# Mutating a nanobody against a Betaproteobacteria peptidase

The target is a peptidase from Betaproteobacteria, possibly a single domain of it: MEQLIRHPQATFLLRVRGDSMRGVGIFDGDVVLVDRAIRPRSGHVVIAVVDGEFVCKTLAIRADRVRLKAANPTFADIVPKEGQTLEIWGVVTAAIKQFKN

The starting nanobody, numbered sequentially like the target: QVQLVESGGGLVQAGDSLRLSCAASGRTVRFLTLGWFRQAPGKERERVASINLQIDFIDYADSVKGRFTISRDNAKRTLYLQMNTLKPEDTAVYYCAATDENLNKYWGQGTQVTVSS

Here is the predicted structure of the unmutated complex.
């Protein structure tokens, strides 16, 4: 368990719906582990808050410009507009697919 | 175009319950968030409850926790707000709201809820 959860006191479980992140292996109904102690960096899959709206996207930072990218071409990327707030709430470290048994 | 229509408002006594409904119609859009907001006279509109459809997360304002329950019926394209143990301070116009995956916001026209003491 320690191999999967580095910061147990800062790690949260969230269930993902939809297909916007399937290109990084996160599918509808998967549970993601979100670590709030990891410093977010470009390339991380994150839970972000844009104008109070929570989203799961890939963080892309280039020349101090931020893009929150979907991992599915039919879904939109988010580029926070002037006046919108942006917070990186946590870094997604794993996705768990649960099978019925 | 996306249309949201609220119903179920009215005048009730303190302690009563009401159930609000919001029907979505028109063009199909991928929604990120569905929610209820309210605005009392002379005050700013405030969030009451929301469901995030991507990360399966429900959030409530502190003032309504334990009394209000948000839910939806995806097959009917309907959002609900069950309001129990109503108080006079819950008096407001209640709005159904949606945010799409591009962060565009859609609002209903509102339904009045009045709670007398």
């Amino acid at each position: 368990m320690e191999q999967l959860i580095r910061h147990p006191q800062a790690t949260f479980l969230l269930r993902v719906r939809g297909d916007s992140m399937r290109g990084v292996g996160i599918f509808d109904g998967d549970v993601v582990l979100v670590d709030r102690a990891i410093r977010p960096r470009s390339g991380h899959v994150v839970i972000a808050v844009v104008d109070g709206e929570f989203v799961c996207k890939t963080l892309a930072i280039r020349a101090d410009r931020v893009r929150l990218k979907a991992a599915n071409p039919t879904f939109a990327d988010i580029v926070p507009k002037e006046g919108q707030t942006l917070e990186i709430w946590g870094v997604v470290t794993a996705a768990i697919k649960q099978f019925k048994n | 175009q996306v249309q949201l229509v609220e119903s179920g408002g009215g005048l009730v006594q303190a302690g009563d319950s009401l159930r609000l409904s919001c029907a979505a119609s028109g063009r199909t859009v991928r929604f990120l968030t569905l929610g209820w907001f309210r605005q009392a006279p002379g005050k700013e509109r405030e969030r009451v409850a929301s469901i995030n459809l991507q990360i399966d997360f429900i959030d409530y304002a502190d003032s309504v926790k334990g009394r209000f329950t948000i839910s939806r019926d995806n097959a009917k394209r309907t959002l609900y707000l069950q309001m129990n143990t109503l108080k006079p301070e819950d008096t407001a116009v209640y709005y159904c709201a949606a945010t799409d995956e591009n962060l565009n916001k859609y609002w209903g026209q509102g339904t009045q809820v009045t709670v007398s003491s």

All structures and binding changes here are computed predictions, not measurements.

## Design 1: T33N

The binder's T33, in CDR1, hydrogen-bonds to and packs against target E53. Under T33N, predicted binding is impaired. Asparagine keeps both interactions, so the cause is unclear, although binder L103 loses touch with target I78.

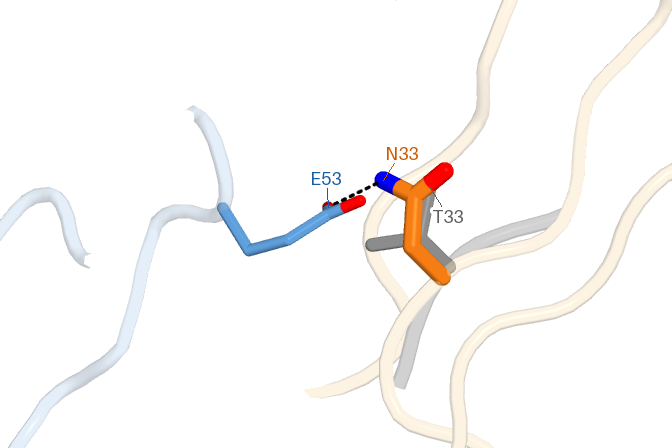
T33N beside target E53, with the old side chain gray, the new one orange and target residues blue. Here and below, any dashes link polar atoms that lie close in one sampled model; the text counts only contacts that most of the models share.

## Design 2: L32N + E101R

Binder L32 (CDR1) rests on target V55, and binder E101 (CDR3) on target F75. If both mutations are made, the binder is expected to bind far worse. No reliable pose emerges. A polar amide may suit valine poorly, but the charge reversal could also be responsible.

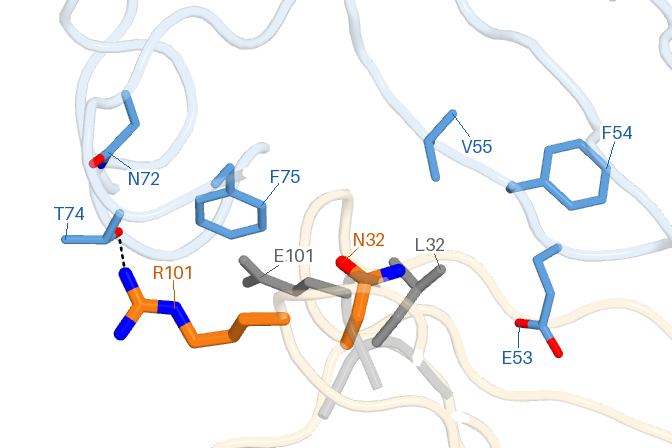
L32N + E101R with target E53, F54, V55, N72, T74 and F75.

## Design 3: T33Y + K105Y

Binder T33 and K105 (CDR3) both engage target E53, by a hydrogen bond and a salt bridge respectively. Against the running best, T33Y + K105Y is predicted to be far weaker. Its placement is uncertain; perhaps the rings crowd E53 while depriving it of a positive partner.

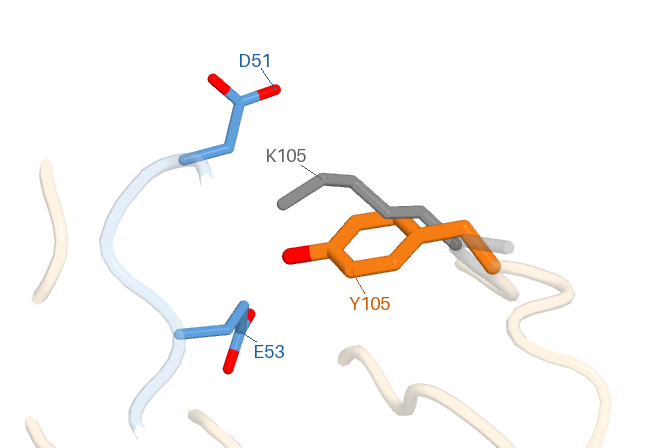
K105Y laid onto the earlier design's pose, with target D51 and E53.

## Design 4: D56W + T99R

Binder D56 (CDR2) packs on target R15 and R17, forming a salt bridge with R17, while binder T99 (CDR3) hydrogen-bonds to target E53. After D56W + T99R, the modelled binder holds on more tightly than the running best, and replaces it.

R99 forms salt bridges with target D51 and E53 and hydrogen-bonds to the D51 backbone, while binder K105 loses its bridge. W56 packs on target R17 and makes a backbone-to-backbone hydrogen bond with R15. Arginine complements the acidic pair, and tryptophan offers a broad face to a target arginine, so either may help.

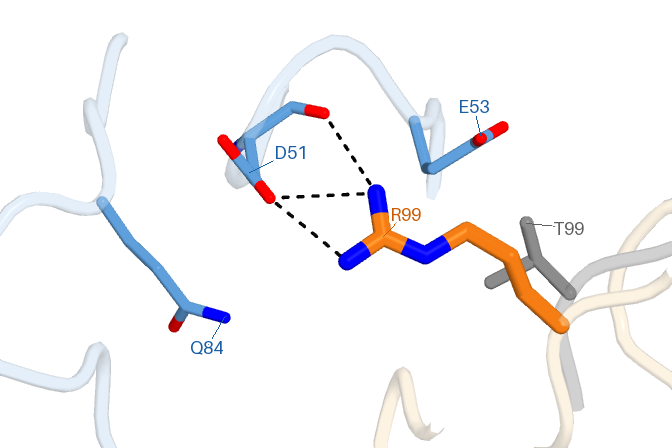
T99R with target D51, E53 and Q84.

## Design 5: L32K

Binder L32 sits against target V55. With L32K, predicted binding deteriorates sharply, and no dependable pose is found. This lone mutation suggests that a charge is poorly tolerated against that hydrophobic surface.

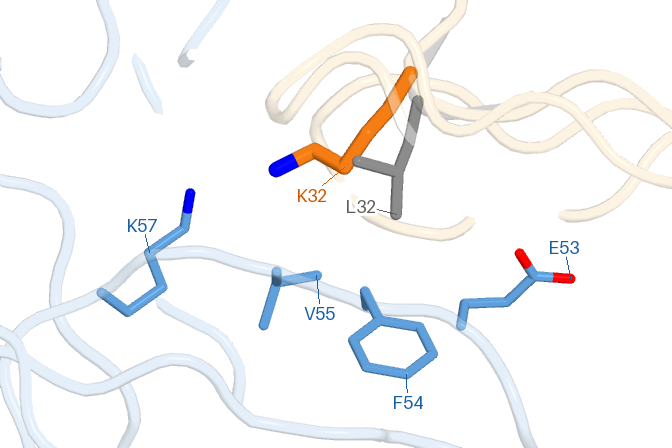
L32K with target E53, F54, V55 and K57.

## Design 6: R99L + L103F

In CDR3, binder R99 pairs with target D51 and E53, and binder L103 packs on target V50, E53 and I78. Under R99L + L103F, computed binding is severely impaired. F103 keeps the same neighbors, but L99 merely rests on E53. The lost salt bridges are a likely cause, though the bulkier ring may contribute.

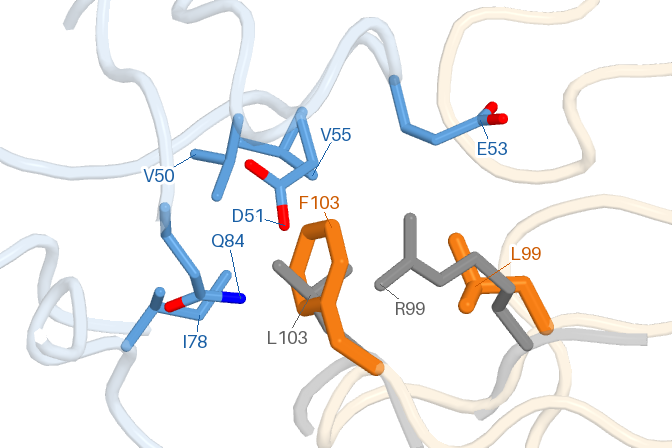
R99L + L103F with target V50, D51, E53, V55, I78 and Q84.

## Design 7: Q54D + N102Q

Binder Q54 (CDR2) hydrogen-bonds to target S20 and the backbones of R17 and C56; binder N102 (CDR3) only grazes target A76 and D77. With Q54D + N102Q, the binder is expected to bind better, and this becomes the running best.

D54 keeps those hydrogen bonds, packs on target V55 and adds a salt bridge to target K57. The Q102 backbone hydrogen-bonds to target K81, and binder N52 and L53 now reach target R17. The new charge pair plausibly helps, but neither mutation is tested alone.

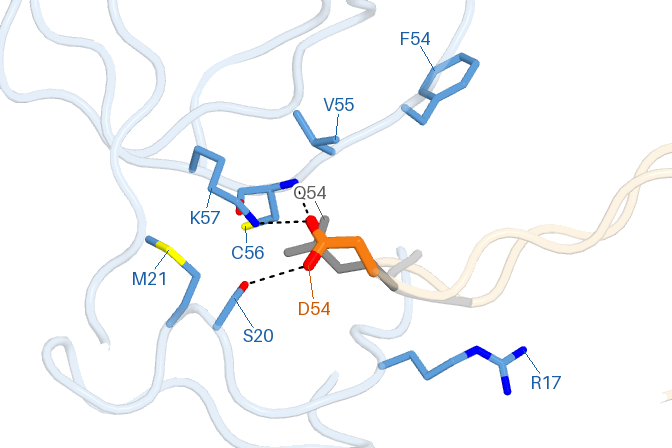
Q54D with target R17, S20, M21, F54, V55, C56 and K57.

## Design 8: F57L

Binder F57, in CDR2, packs on target F54. Compared with the running best, F57L is predicted to be stronger, and it is carried forward. Leucine keeps that contact, and binder L103 gains packing on target V50. The smaller side chain may let the loops settle better, though the contacts offer little explanation.

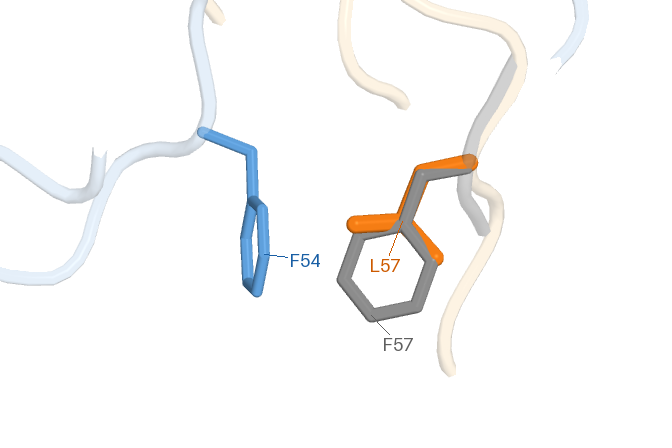
F57L beside target F54.

## Design 9: R30L + R99W

Binder R30 (CDR1) hydrogen-bonds to the backbone of target T74 and lies on F75, while binder R99 bridges target D51 and E53. After R30L + R99W, the predicted hold is much looser than that of the running best. L30 retains only the packing, and W99 hardly reaches E53. Both positions lose polar interactions, and either loss could matter.

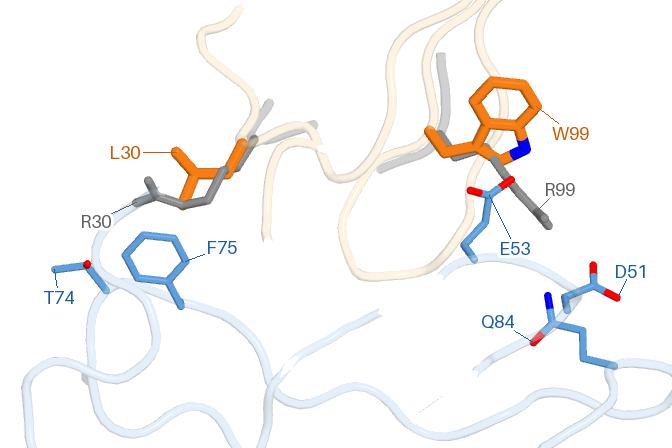
R30L + R99W with target D51, E53, T74, F75 and Q84.

## Design 10: R30Y + L103V

Binder R30 engages target T74 and F75, and binder L103 now packs on target V50 and Q84. Modelled binding deteriorates greatly after R30Y + L103V. Y30 just brushes its neighbors, and V103 keeps only V50. Tyrosine may not reproduce arginine's flexible reach, and valine may be too short.

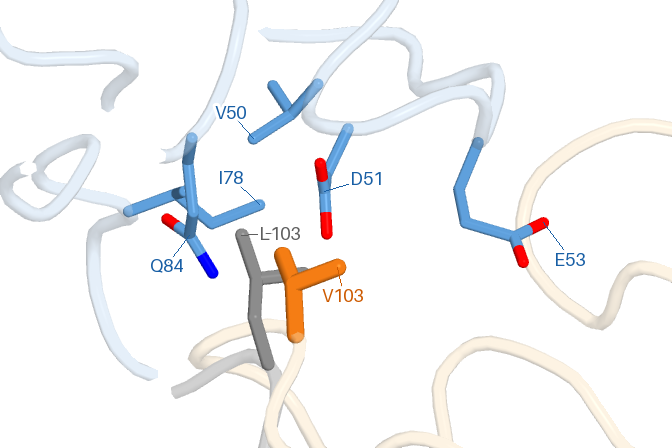
L103V with target V50, D51, E53, I78 and Q84.

## Design 11: L57M + Q102Y

Binder L57 packs on target F54, and the backbone of binder Q102 bonds to target K81. Under L57M + Q102Y, predicted binding is roughly preserved, and the running best stays. Both contacts survive, probably because methionine is also flexible and hydrophobic and a backbone bond needs no particular side chain. Y102 adds packing on target A76, while binder R99 loses its hydrogen bond to the target D51 backbone.

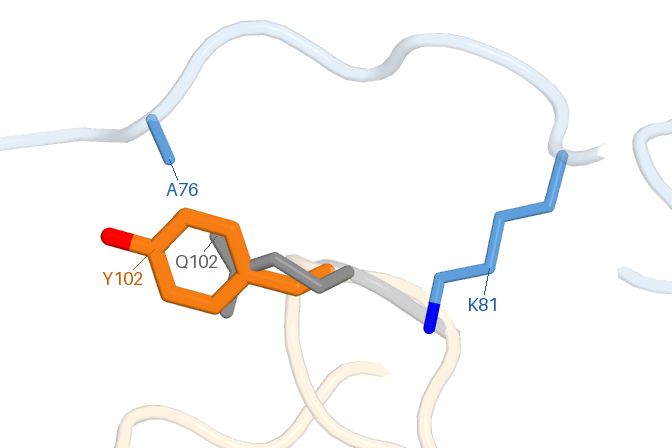
Q102Y with target A76 and K81.

## Design 12: N52R + L53F

In CDR2, binder N52 hydrogen-bonds to target R17 and the F54 backbone, and binder L53 packs on R17. If N52R + L53F is made, the binder is expected to bind far worse. No convincing complex forms. Arginine may be unable to replace the short amide against the target backbone, or the added ring may crowd the loop.

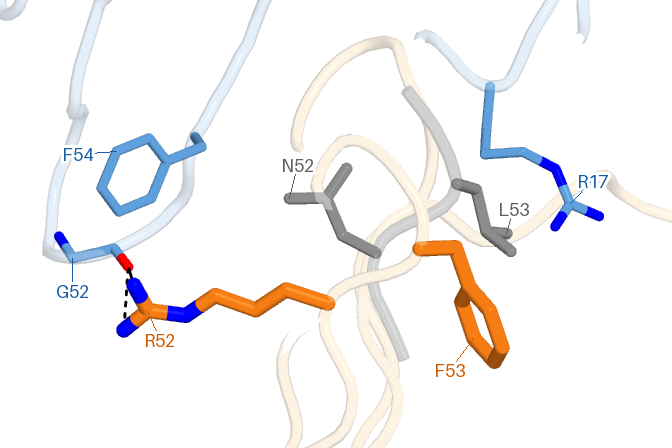
N52R + L53F with target R17, G52 and F54.

## Design 13: L32F + L103I

Binder L32 touches target V55, and binder L103 touches target V50 and Q84. Set beside the running best, L32F + L103I is computed to be weaker. F32 spreads over target V55, K57, F75 and I78, while I103 trades Q84 for I78. Broader contact need not mean better fit: either new shape may displace the loops.

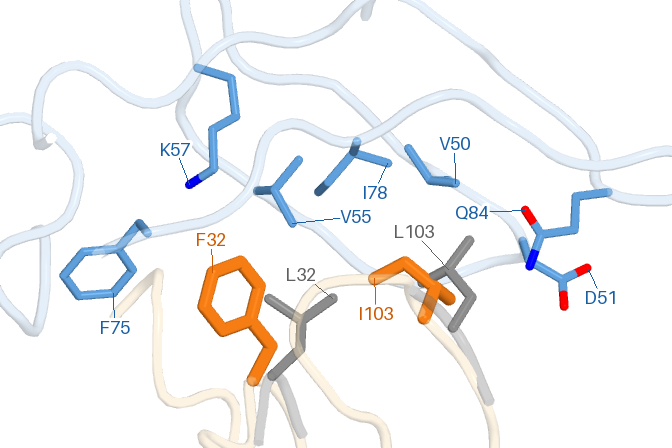
L32F + L103I with target V50, D51, V55, K57, F75, I78 and Q84.

## Design 14: I55V + L103I

Binder I55 (CDR2) packs on target F54, and binder L103 on target V50 and Q84. After I55V + L103I, the modelled binder holds on more loosely than the running best. Both keep their partners, adding target L14 and I78 respectively, but binder D54 slips off target V55. The contacts do not clearly explain the decline; L103I, shared with design 13, is a suspect.

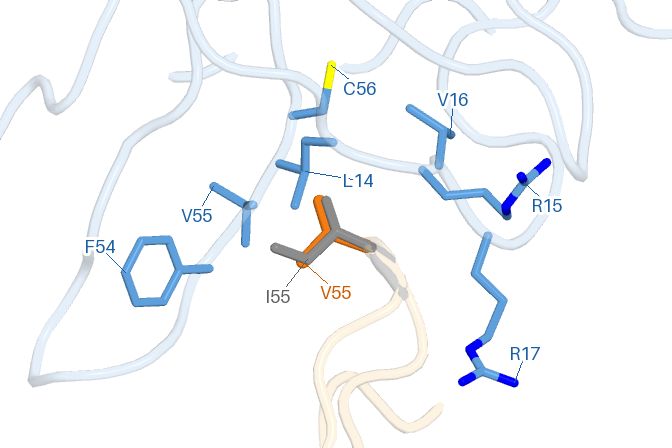
I55V with target L14, R15, V16, R17, F54, V55 and C56.

## Design 15: L32F + L53Q

Binder L32 rests on target V55, and binder L53 on target R17. Predicted binding deteriorates markedly after L32F + L53Q. F32 touches target E53, V55 and I78, Q53 stays on R17, and binder E101 loses a hydrogen bond to the target A76 backbone. The ring may again fit poorly, and glutamine may cover arginine's hydrocarbon stem less well than leucine.

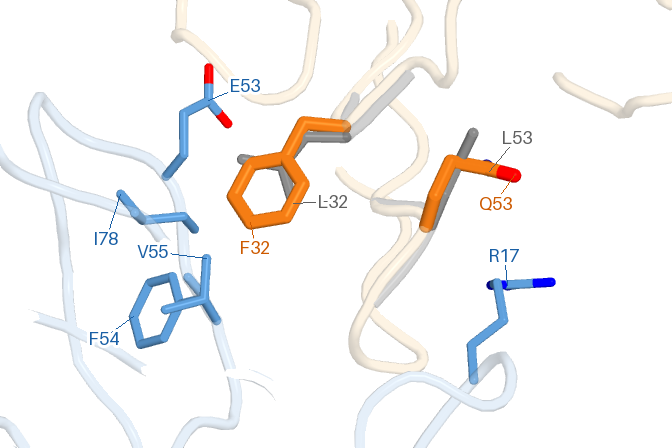
L32F + L53Q with target R17, E53, F54, V55 and I78.

## Design 16: R30L + N52V

Binder R30 and N52 hydrogen-bond to the target backbone at T74 and F54 respectively. Under R30L + N52V, computed binding is heavily impaired, with no trustworthy pose. Neither new side chain can hydrogen-bond, which may explain the loss.

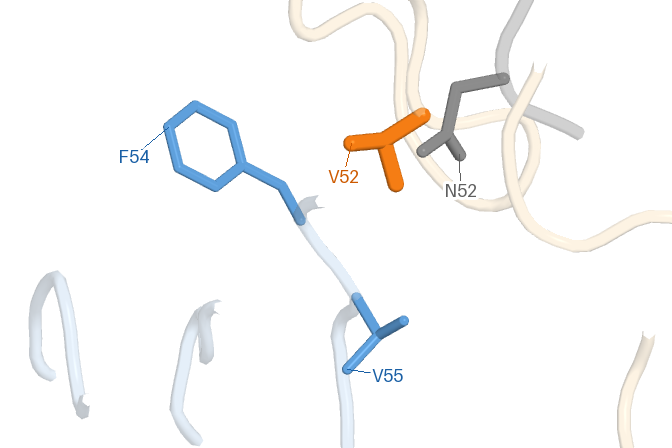
N52V with target F54 and V55.

## What this target wants from a binder

The overall best is design 8, which carries Q54D + D56W + F57L + T99R + N102Q. It has a confidently modelled interface and is predicted to bind far better than the start.

Its sequence: QVQLVESGGGLVQAGDSLRLSCAASGRTVRFLTLGWFRQAPGKERERVASINLDIWLIDYADSVKGRFTISRDNAKRTLYLQMNTLKPEDTAVYYCAARDEQLNKYWGQGTQVTVSS

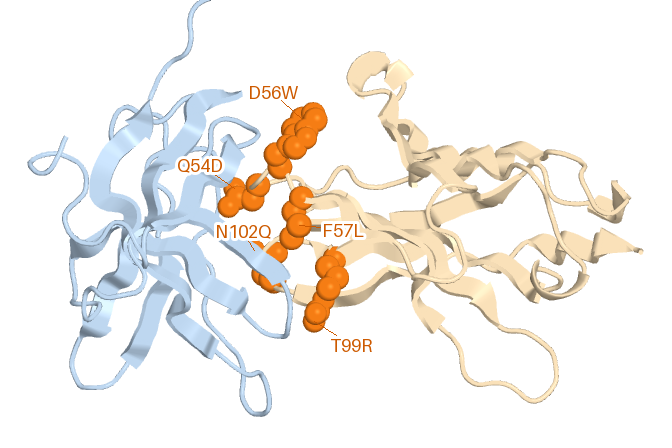
The final complex, with the target pale blue, the binder pale orange and side chains that differ from the start as orange spheres.

The predictions favor complementary charges: binder R99 against target D51 and E53, and binder D54 beside target K57. They also favor keeping the hydrogen bonds to the target backbone from binder R30 and N52, with binder L53 and W56 covering target R17. These preferences come from paired mutations, so individual credit is uncertain.

Hydrophobic spots appear to suit moderately sized aliphatic side chains: binder L32 on target V55, binder I55 and L57 on target F54, and binder L103 on target V50. At binder position 33, threonine is preferred to asparagine, while position 102, which bonds through its backbone, seems more permissive.

The predictions argue against lysine at binder position 32 and, less directly, against asparagine or phenylalanine there, hydrophobic replacements for R30 or R99, and substitutions at N52, L53 or L103. Extra packing alone is a poor guide to predicted binding.